# Nanobody mutations against a Chloroflexota ABM domain-containing protein

Target, an ABM domain-containing protein from a Chloroflexota bacterium: MTGRVTVFFEANPERRARLLELLRADAEGSPAEPGNVCFRVSQDIVDSDRFVICEDWESREALHEHFEQDYAKAVKAAFTDPQLITGFDTWFAGEGA

Starting nanobody: QVQLQESGGGLVQAGSSLRLACAATGSTYRINYMGWYRQAPGKQRGMVAIIFSFGFTNYADSVKGRFTISRDNAKNTVYLQMNSLKPEDTATYYCHALATPGPGSPKDSAYYWGQGTQVTVSS

Here is the predicted structure of the unmutated complex.
């Protein structure tokens, strides 16, 4: 069963460049992982502090293994660091709009 | 608005266990994560454990294998089971949450902190 995750998030404007470094590492590493179907990071064209990560994994186990990678740990930590990410909302397959 | 209420702290001997609880009231559209940070005197506040709304967790390296965070969604409550406590776990433990008031738009997300509960581990 595939696991589709969409994360809408907003960067701290003063730390956006650092956040982009972390996101780039995640986006460069994740597609090569076993079980990754899709991994995309997009920046909003009218608000450069707004981002979306769209990811799809073959299984929850594949997603768990993803979070063991150093680049994935760094991004996951950013989601709990208000100096980097000021807010987010996560959607799963079959959940909210 | 979200209010966070901690419980379960105390003074224990090294090697003992404690279980912290944090209840969230006044929930909005989504609490995207809840968890625990801690601060010892003279130290910066640091992440201990986080549980995201979709069930994934993140732990500080210093507590992996000893602490377990869990969630009761029906009660909007998270628990931190702390086993094999060490004197270096001594700190004020703060419940923490990120809540979002509407779908797909993180702009109005807000961070919430509890008042803190003291955990003291004597050697």
């Amino acid at each position: 069963m595939t696991g589709r995750v969409t994360v809408f998030f907003e960067a701290n404007p003063e730390r956006r460049a650092r956040l982009l470094e972390l996101l780039r590492a995640d986006a460069e590493g994740s597609p090569a992982e076993p079980g990754n179907v899709c991994f995309r990071v997009s920046q909003d064209i009218v608000d450069s502090d707004r981002f979306v990560i769209c990811e799809d994994w073959e299984s929850r186990e594949a997603l768990h293994e993803h979070f063991e990678q150093d680049y994935a740990k760094a991004v996951k930590a950013a989601f709990t660091d208000p100096q980097l990410i000021t807010g987010f909302d996560t959607w799963f397959a079959g959940e909210g709009a | 608005q979200v209010q966070l209420q901690e419980s379960g702290g105390g003074l224990v001997q090294a090697g003992s266990s404690l279980r912290l609880a944090c209840a969230a009231t006044g929930s909005t559209y989504r609490i995207n994560y809840m968890g625990w940070y801690r601060q010892a005197p003279g130290k910066q506040r640091g992440m201990v454990a986080i549980i995201f709304s979709f069930g994934f967790t993140n732990y500080a390296d210093s507590v992996k294998g000893r602490f377990t965070i869990s969630r009761d969604n029906a009660k909007n409550t998270v628990y931190l089971q702390m086993n094999s406590l060490k004197p270096e776990d001594t700190a004020t433990y703060y419940c923490h949450a990120l809540a979002t008031p509407g779908p797909g738009s993180p702009k109005d997300s807000a961070y919430y902190w509890g008042q803190g509960t003291q955990v003291t581990v004597s050697s």

The site spans the target's strands around Phe8 and Phe88, a helical stretch from Arg60 to Phe67, and another around Lys76 and Thr80. All three nanobody CDRs reach it. Residues are numbered sequentially along each chain, not by an antibody scheme.

The structures and binding effects may look plausible, but all are computed and none is measured. Each mutant is built on, and compared with, the current lead, which at first is the starting nanobody. Mutations are always in the nanobody.

## 1. F52Y and F54V

In CDR2, Phe52 rests against the target's Lys76 and Phe88. Phe54 covers the target's Thr90 and Phe92, and its backbone hydrogen-bonds to Arg60.

Predicted binding is weaker. The model finds no reliable pose, so the cost could come from the added hydroxyl, the smaller β-branched valine, or both.

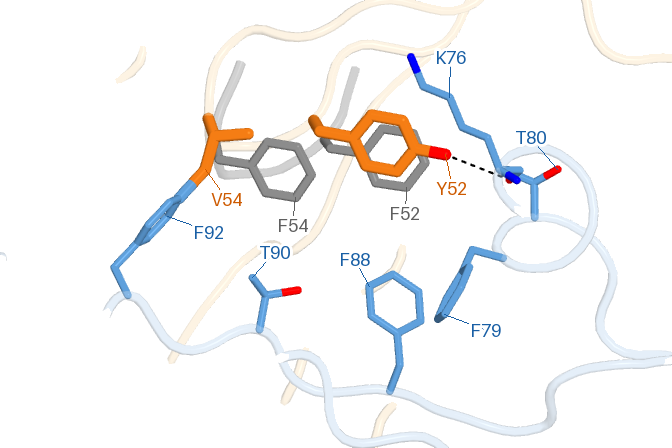
F52Y and F54V near target Lys76, Phe88, Thr90 and Phe92, with old side chains gray, new ones orange and target residues blue. Each close-up shows one of several predicted models, with close polar atoms joined by dashes; only those that persist from model to model count as bonds in the text.

## 2. P106A and S109E

In CDR3, Pro106 sits among the target's Phe8, Phe9, Gly87 and Phe88, while Ser109 lies against Gly87.

This mutant is also predicted to bind more weakly, and its placement is uncertain. Alanine may loosen the loop and cover less of the aromatic patch, and glutamate may be too large beside the strand.

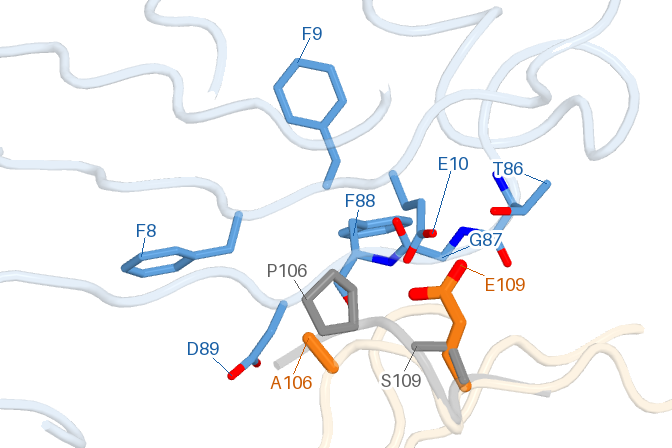
P106A and S109E, overlaid on the earlier design's pose, near target Phe8, Phe9, Gly87 and Phe88.

## 3. Y33F, L98N and S105D

Tyr33 in CDR1 contacts the target's Thr80 and Phe88. In CDR3, Leu98 touches the target's Gly87 and Phe88, and Ser105 has no steady partner.

Predicted binding is stronger, and all three mutations enter the current lead. Phe33 keeps both contacts, while Asn98 keeps only Phe88. Asp105 forms a salt bridge with the target's Arg50, a plausible gain despite the like charge of nearby Glu10. Elsewhere, nanobody His96 gains a hydrogen bond to the Thr80 backbone and Tyr37 loses one. No single mutation can be credited.

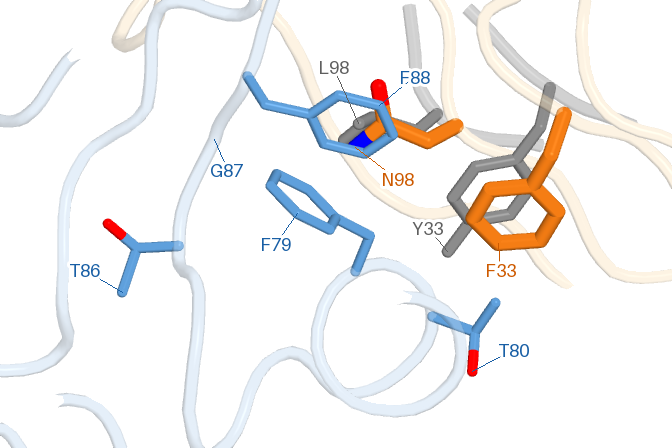
Y33F and L98N beside target Thr80, Gly87 and Phe88.

## 4. F52L and F56Y

Phe52 now touches only the target's Lys76. Its CDR2 neighbour Phe56 nestles against Arg60, Leu63, His64 and Phe67 on the target's helix.

The pair weakens predicted binding and leaves no dependable pose. Leucine gives up a flat ring, and tyrosine may push a hydroxyl into a spot better suited to plain phenylalanine.

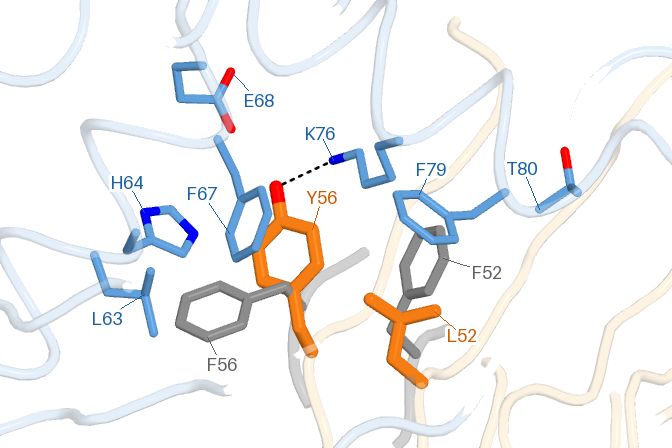
F56Y and F52L near target Leu63, His64, Phe67 and Lys76.

## 5. F54G and N58D

In the current lead, Phe54 lies on the target's Phe67, Thr90 and Phe92. Asn58, also in CDR2, touches the target's Lys76.

Predicted binding is stronger, and both mutations are carried forward. Gly54 makes a backbone hydrogen bond to the target's Arg60, and Asp58 stays against Lys76. Glycine may let the turn settle more comfortably, while aspartate complements the lysine's charge. Either way, the ring at position 54 is dispensable here.

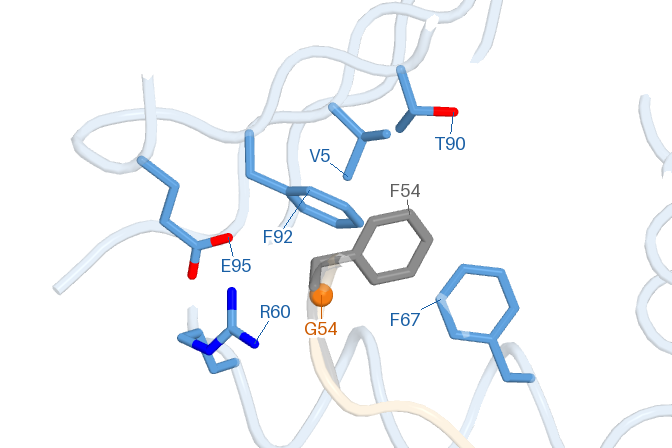
F54G with target Arg60, Phe67, Thr90 and Phe92.

## 6. F52V and S109N

Phe52 contacts the target's Lys76 and Thr80, and Ser109 now hydrogen-bonds to the backbone of the target's Phe88.

The mutant is predicted to bind much more weakly. With no trustworthy pose, the reasons are tentative: valine may leave a gap at the helix, and asparagine may be too long to reproduce serine's bond.

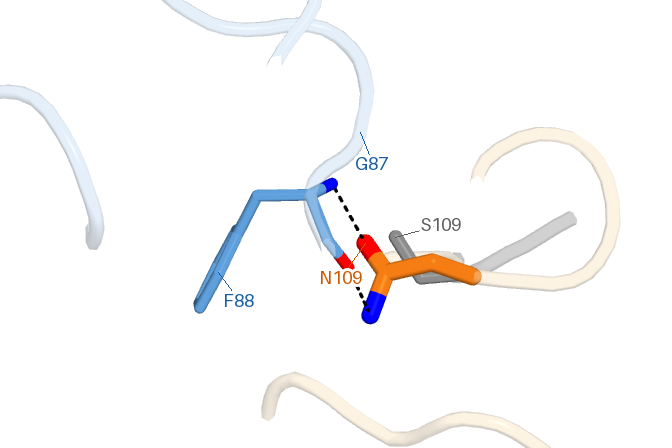
S109N next to target Gly87 and Phe88.

## 7. R30L and P106L

Arg30 in CDR1 forms a salt bridge with the target's Asp89. Pro106 touches the target's Phe8, Phe9 and Phe88, and shares a backbone hydrogen bond with Phe88.

Predicted binding comes out weaker. Leu30 only grazes Asp89 and Thr90. Leu106 keeps the aromatic neighbours and reaches the target's Arg50 and Asp89, but lacks the backbone bond. The extra packing probably cannot repay the lost polar interactions.

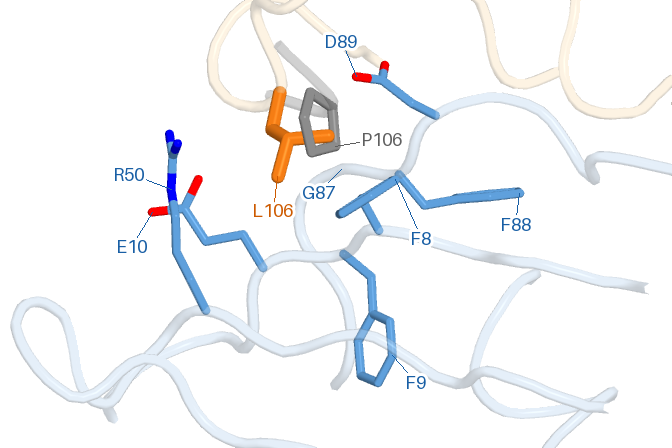
P106L among target Phe8, Phe9, Arg50, Phe88 and Asp89.

## 8. N32Y and S109P

Asn32 in CDR1 leans on the target's Phe88 and hydrogen-bonds to the backbone at Phe88 and Thr90. Ser109 also bonds to the Phe88 backbone.

Predicted binding is far weaker, and the model cannot place the nanobody with confidence. Both mutations remove small polar groups that meet the target's strand. Tyrosine may also crowd it, and proline cannot donate a hydrogen bond.

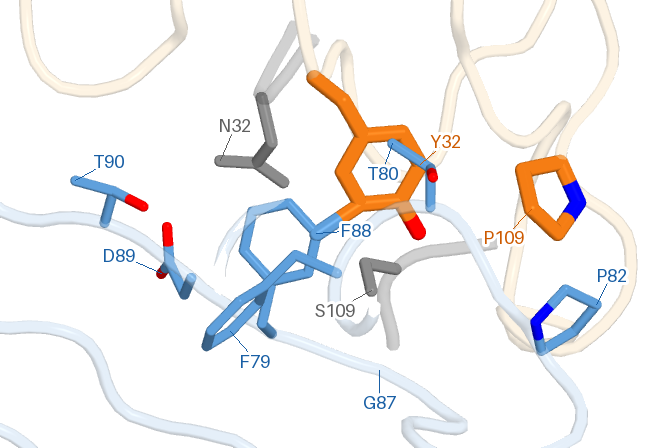
N32Y and S109P near target Gly87, Phe88, Asp89 and Thr90.

## 9. F52W and Y111V

Phe52 lies against the target's Lys76 and Thr80. Tyr111 in CDR3 spreads over the target's Phe79, Thr80, Pro82, Ile85, Thr86 and Phe88, hydrogen-bonding to the backbone at Phe79 and Ile85.

The result is weaker predicted binding. Trp52 extends its reach to Phe79 and Phe88, but Val111 makes no lasting contact, and nanobody Tyr37 and His96 lose hydrogen bonds to Thr80. Removing the tyrosine is the likelier cause, since valine has neither its broad ring nor its hydroxyl.

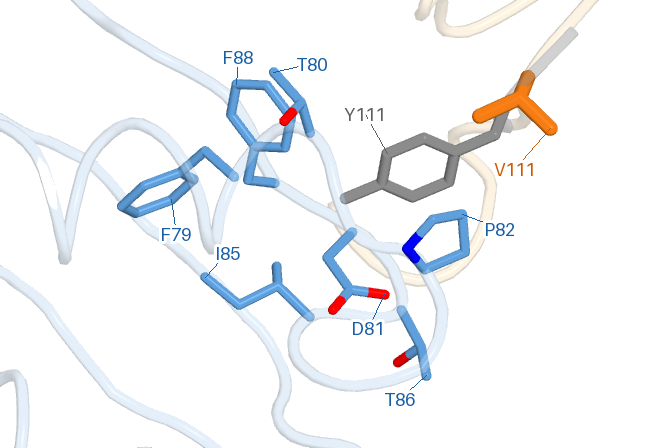
Y111V beside target Phe79, Thr80, Pro82, Ile85, Thr86 and Phe88.

## 10. F33N and F56I

Phe33 rests on the target's Thr80 and Phe88. Phe56 contacts the target's Arg60, Leu63, His64, Phe67 and Phe92.

Together these make predicted binding much weaker, with no convincing pose. Two rings disappear from largely nonpolar surroundings, and polar asparagine and branched isoleucine probably fill those spaces poorly.

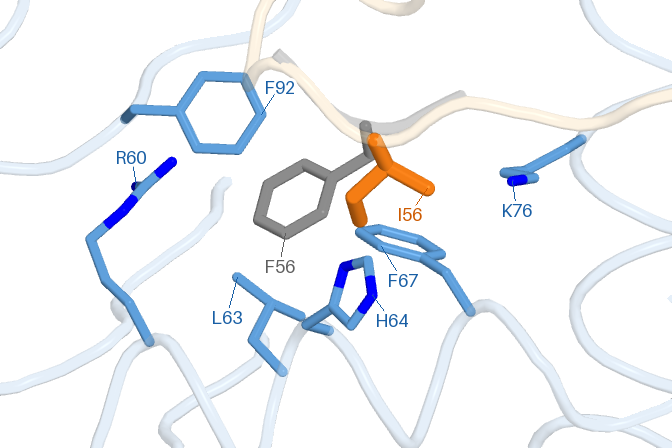
F56I, overlaid on the earlier design's pose, near target Arg60, Leu63, His64, Phe67 and Phe92.

## 11. F52S and P106I

Phe52 meets the target's Lys76 and Thr80, while Pro106 sits on its Phe8, Phe9 and Phe88, with a backbone bond to the last.

Binding is predicted to be weaker. Ser52 has no regular partner. Ile106 keeps the aromatic contacts and adds Gly87 but, like leucine earlier, lacks the backbone bond. Nanobody Thr100 gains a bond to the Phe88 backbone, apparently too little to compensate.

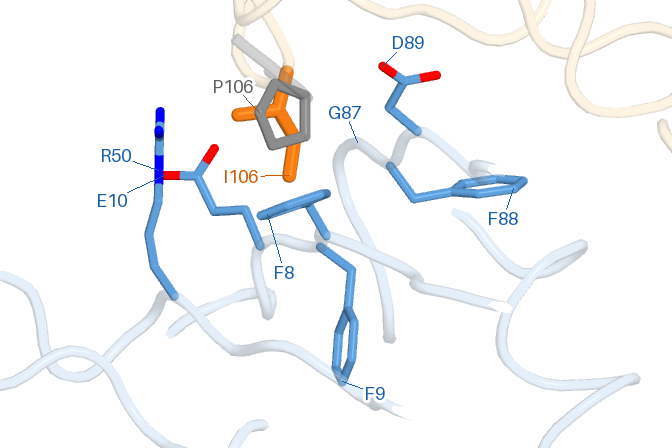
P106I with target Phe8, Phe9, Gly87 and Phe88.

## 12. F33M and D105M

Phe33 touches the target's Thr80 and Phe88. Asp105 pairs with the target's Arg50 and lies close to Glu10.

This mutant shows weaker predicted binding. Met33 keeps Thr80 but loses Phe88, Met105 merely brushes Arg50, and nanobody His96 loses its bond to the Thr80 backbone. Relieving repulsion from Glu10 seems not to offset the lost salt bridge and ring contact.

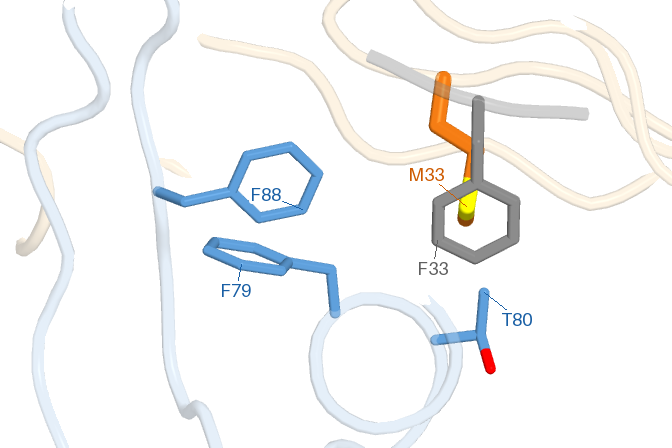
F33M near target Phe79, Thr80 and Phe88.

## 13. F52I and F56Q

Phe52 sits against the target's Lys76 and Thr80, and Phe56 against its helix from Arg60 to Phe67, along with Phe92.

Predicted binding turns far weaker, and no pose is reliable. Glutamine probably suits the hydrophobic Leu63 and Phe67 poorly, and isoleucine offers less surface than a ring. Every replacement of Phe56 so far has lost, though always alongside another mutation.

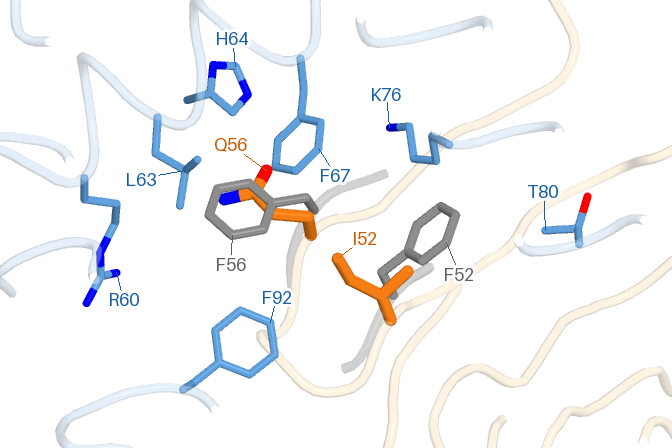
F56Q and F52I near target Leu63, His64, Phe67, Lys76 and Thr80.

## 14. D58Y, N98D and P106D

Asp58 touches the target's Lys76, and Asn98 its Phe88. Pro106 lies on the target's Phe8, Phe9 and Phe88 and bonds to the Phe88 backbone.

The triple mutant has much weaker predicted binding and no well-defined pose. It removes a favorable charge near Lys76 and puts carboxylates where aromatic rings are the neighbours. Burying those charges is likely costly.

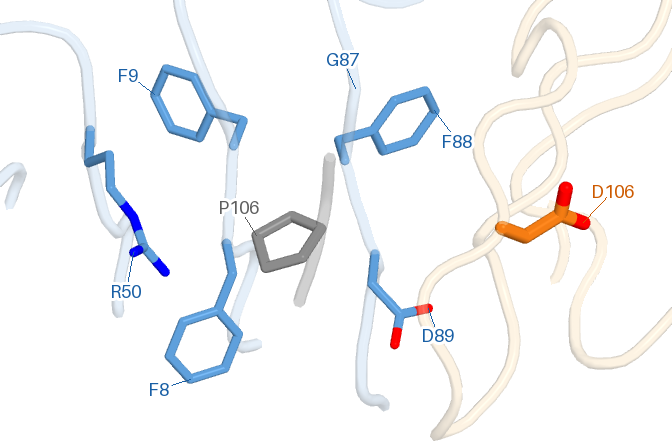
P106D, overlaid on the earlier design's pose, among target Phe8, Phe9 and Phe88.

## 15. F52W and K107R

Phe52 contacts the target's Lys76 and Thr80, and Lys107 in CDR3 touches the target's Glu10.

Predicted binding is much stronger, and this becomes the current lead. Trp52 spans the target's Lys76, Phe79, Thr80 and Phe88, as in mutant 9, but now with Tyr111 intact. Arg107 contacts the target's Phe9, Glu10 and Arg50, despite sharing Arg50's charge, while nanobody Asp58 slips off Lys76. Both larger side chains probably fill available space, though their shares of the gain are unknown.

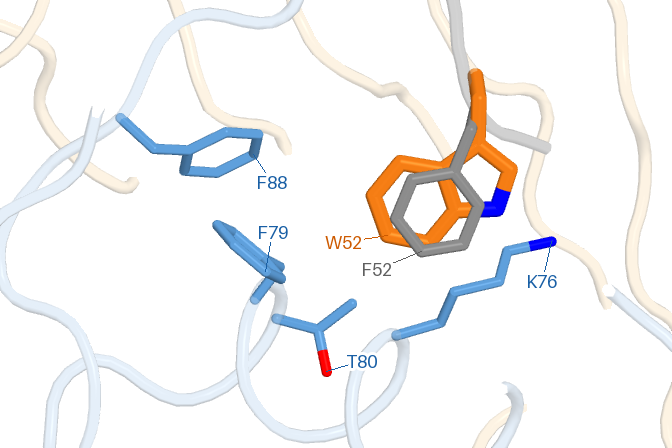
F52W against target Lys76, Phe79, Thr80 and Phe88.

## 16. N98Q and P101G

Asn98 leans on the target's Phe88, whereas Pro101, also in CDR3, has no persistent contact.

Predicted binding is stronger again, and both mutations are kept. Gln98 retains the contact and adds a hydrogen bond to the Phe88 backbone, plausibly through its longer reach. Gly101 stays clear of the target but may let the loop adjust: nanobody Asn32 and Gly104 gain hydrogen bonds to the target's Asp89, and Thr100 now rests on it.

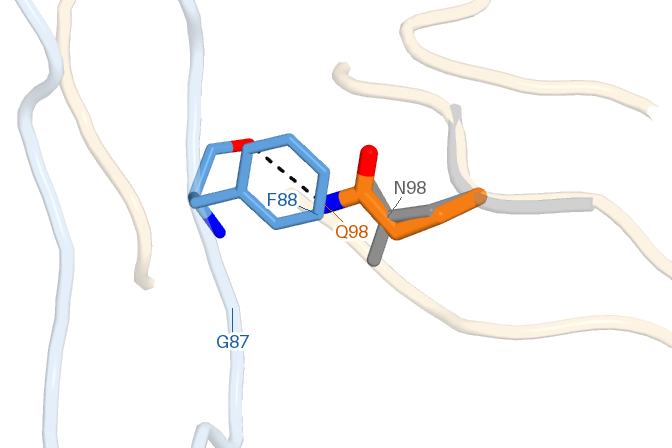
N98Q beside target Gly87 and Phe88.

## 17. S53L and G104F

Ser53 in CDR2 skims the target's Thr90 and Phe92. Gly104 in CDR3 hydrogen-bonds through its backbone to the target's Asp89.

Predicted binding is essentially unchanged, so the current lead stays. Leu53 settles on Thr90 and Phe92, and Phe104 reaches the target's Phe8 and Trp91 while keeping the backbone bond. Nanobody Pro106 loses contact with Arg50. The contacts do not clearly explain why the added packing brings no gain.

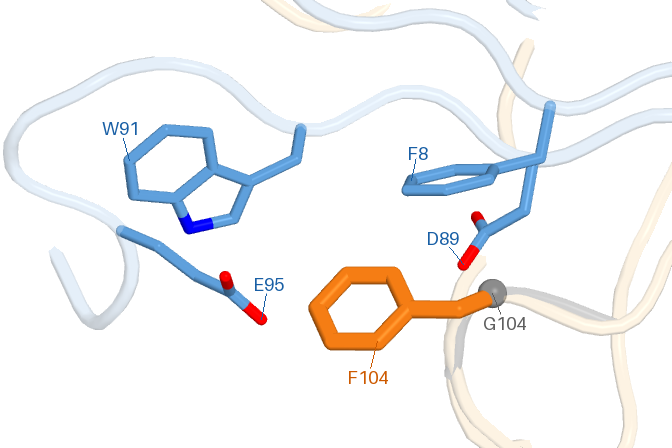
G104F near target Phe8, Asp89 and Trp91.

## The best design

Mutant 16 is the best overall, with predicted binding much stronger than at the start and a confidently modelled interface. Relative to the starting nanobody, it carries Y33F, F52W, F54G, N58D, L98Q, P101G, S105D and K107R.

Final nanobody: QVQLQESGGGLVQAGSSLRLACAATGSTYRINFMGWYRQAPGKQRGMVAIIWSGGFTDYADSVKGRFTISRDNAKNTVYLQMNSLKPEDTATYYCHAQATGGPGDPRDSAYYWGQGTQVTVSS

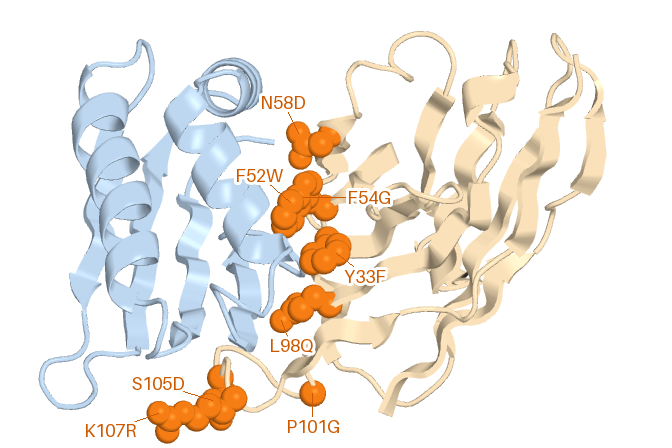
The final complex, with the target pale blue, the nanobody pale orange and side chains that differ from the start as orange spheres.

## What this target wants from a binder

The predictions favor aromatic rings around the target's Thr80 and Phe88, supplied by nanobody Phe33, Trp52 and Tyr111, with Phe56 against the helix at Leu63 and Phe67. They favor Pro106 on the target's Phe8 and Phe9, and neutral polar side chains (Asn32, Gln98 and Ser109) that hydrogen-bond to the Phe88 backbone.

Around this core, the modelled salt bridges join nanobody Arg30 to target Asp89, Asp58 to Lys76, Asp105 to Arg50, and Arg107 to Glu10 and Asp47. Glycine is accommodated at nanobody positions 54 and 101, while extra bulk at 53 and 104 brings no predicted benefit.

Because mutations always come in groups, the evidence for any one position is indirect. Still, the predictions argue against shrinking the rings at nanobody positions 33, 52, 56 and 111, replacing Pro106 or Ser109, trading salt bridges for hydrophobic side chains, and placing carboxylates against the target's aromatic patch.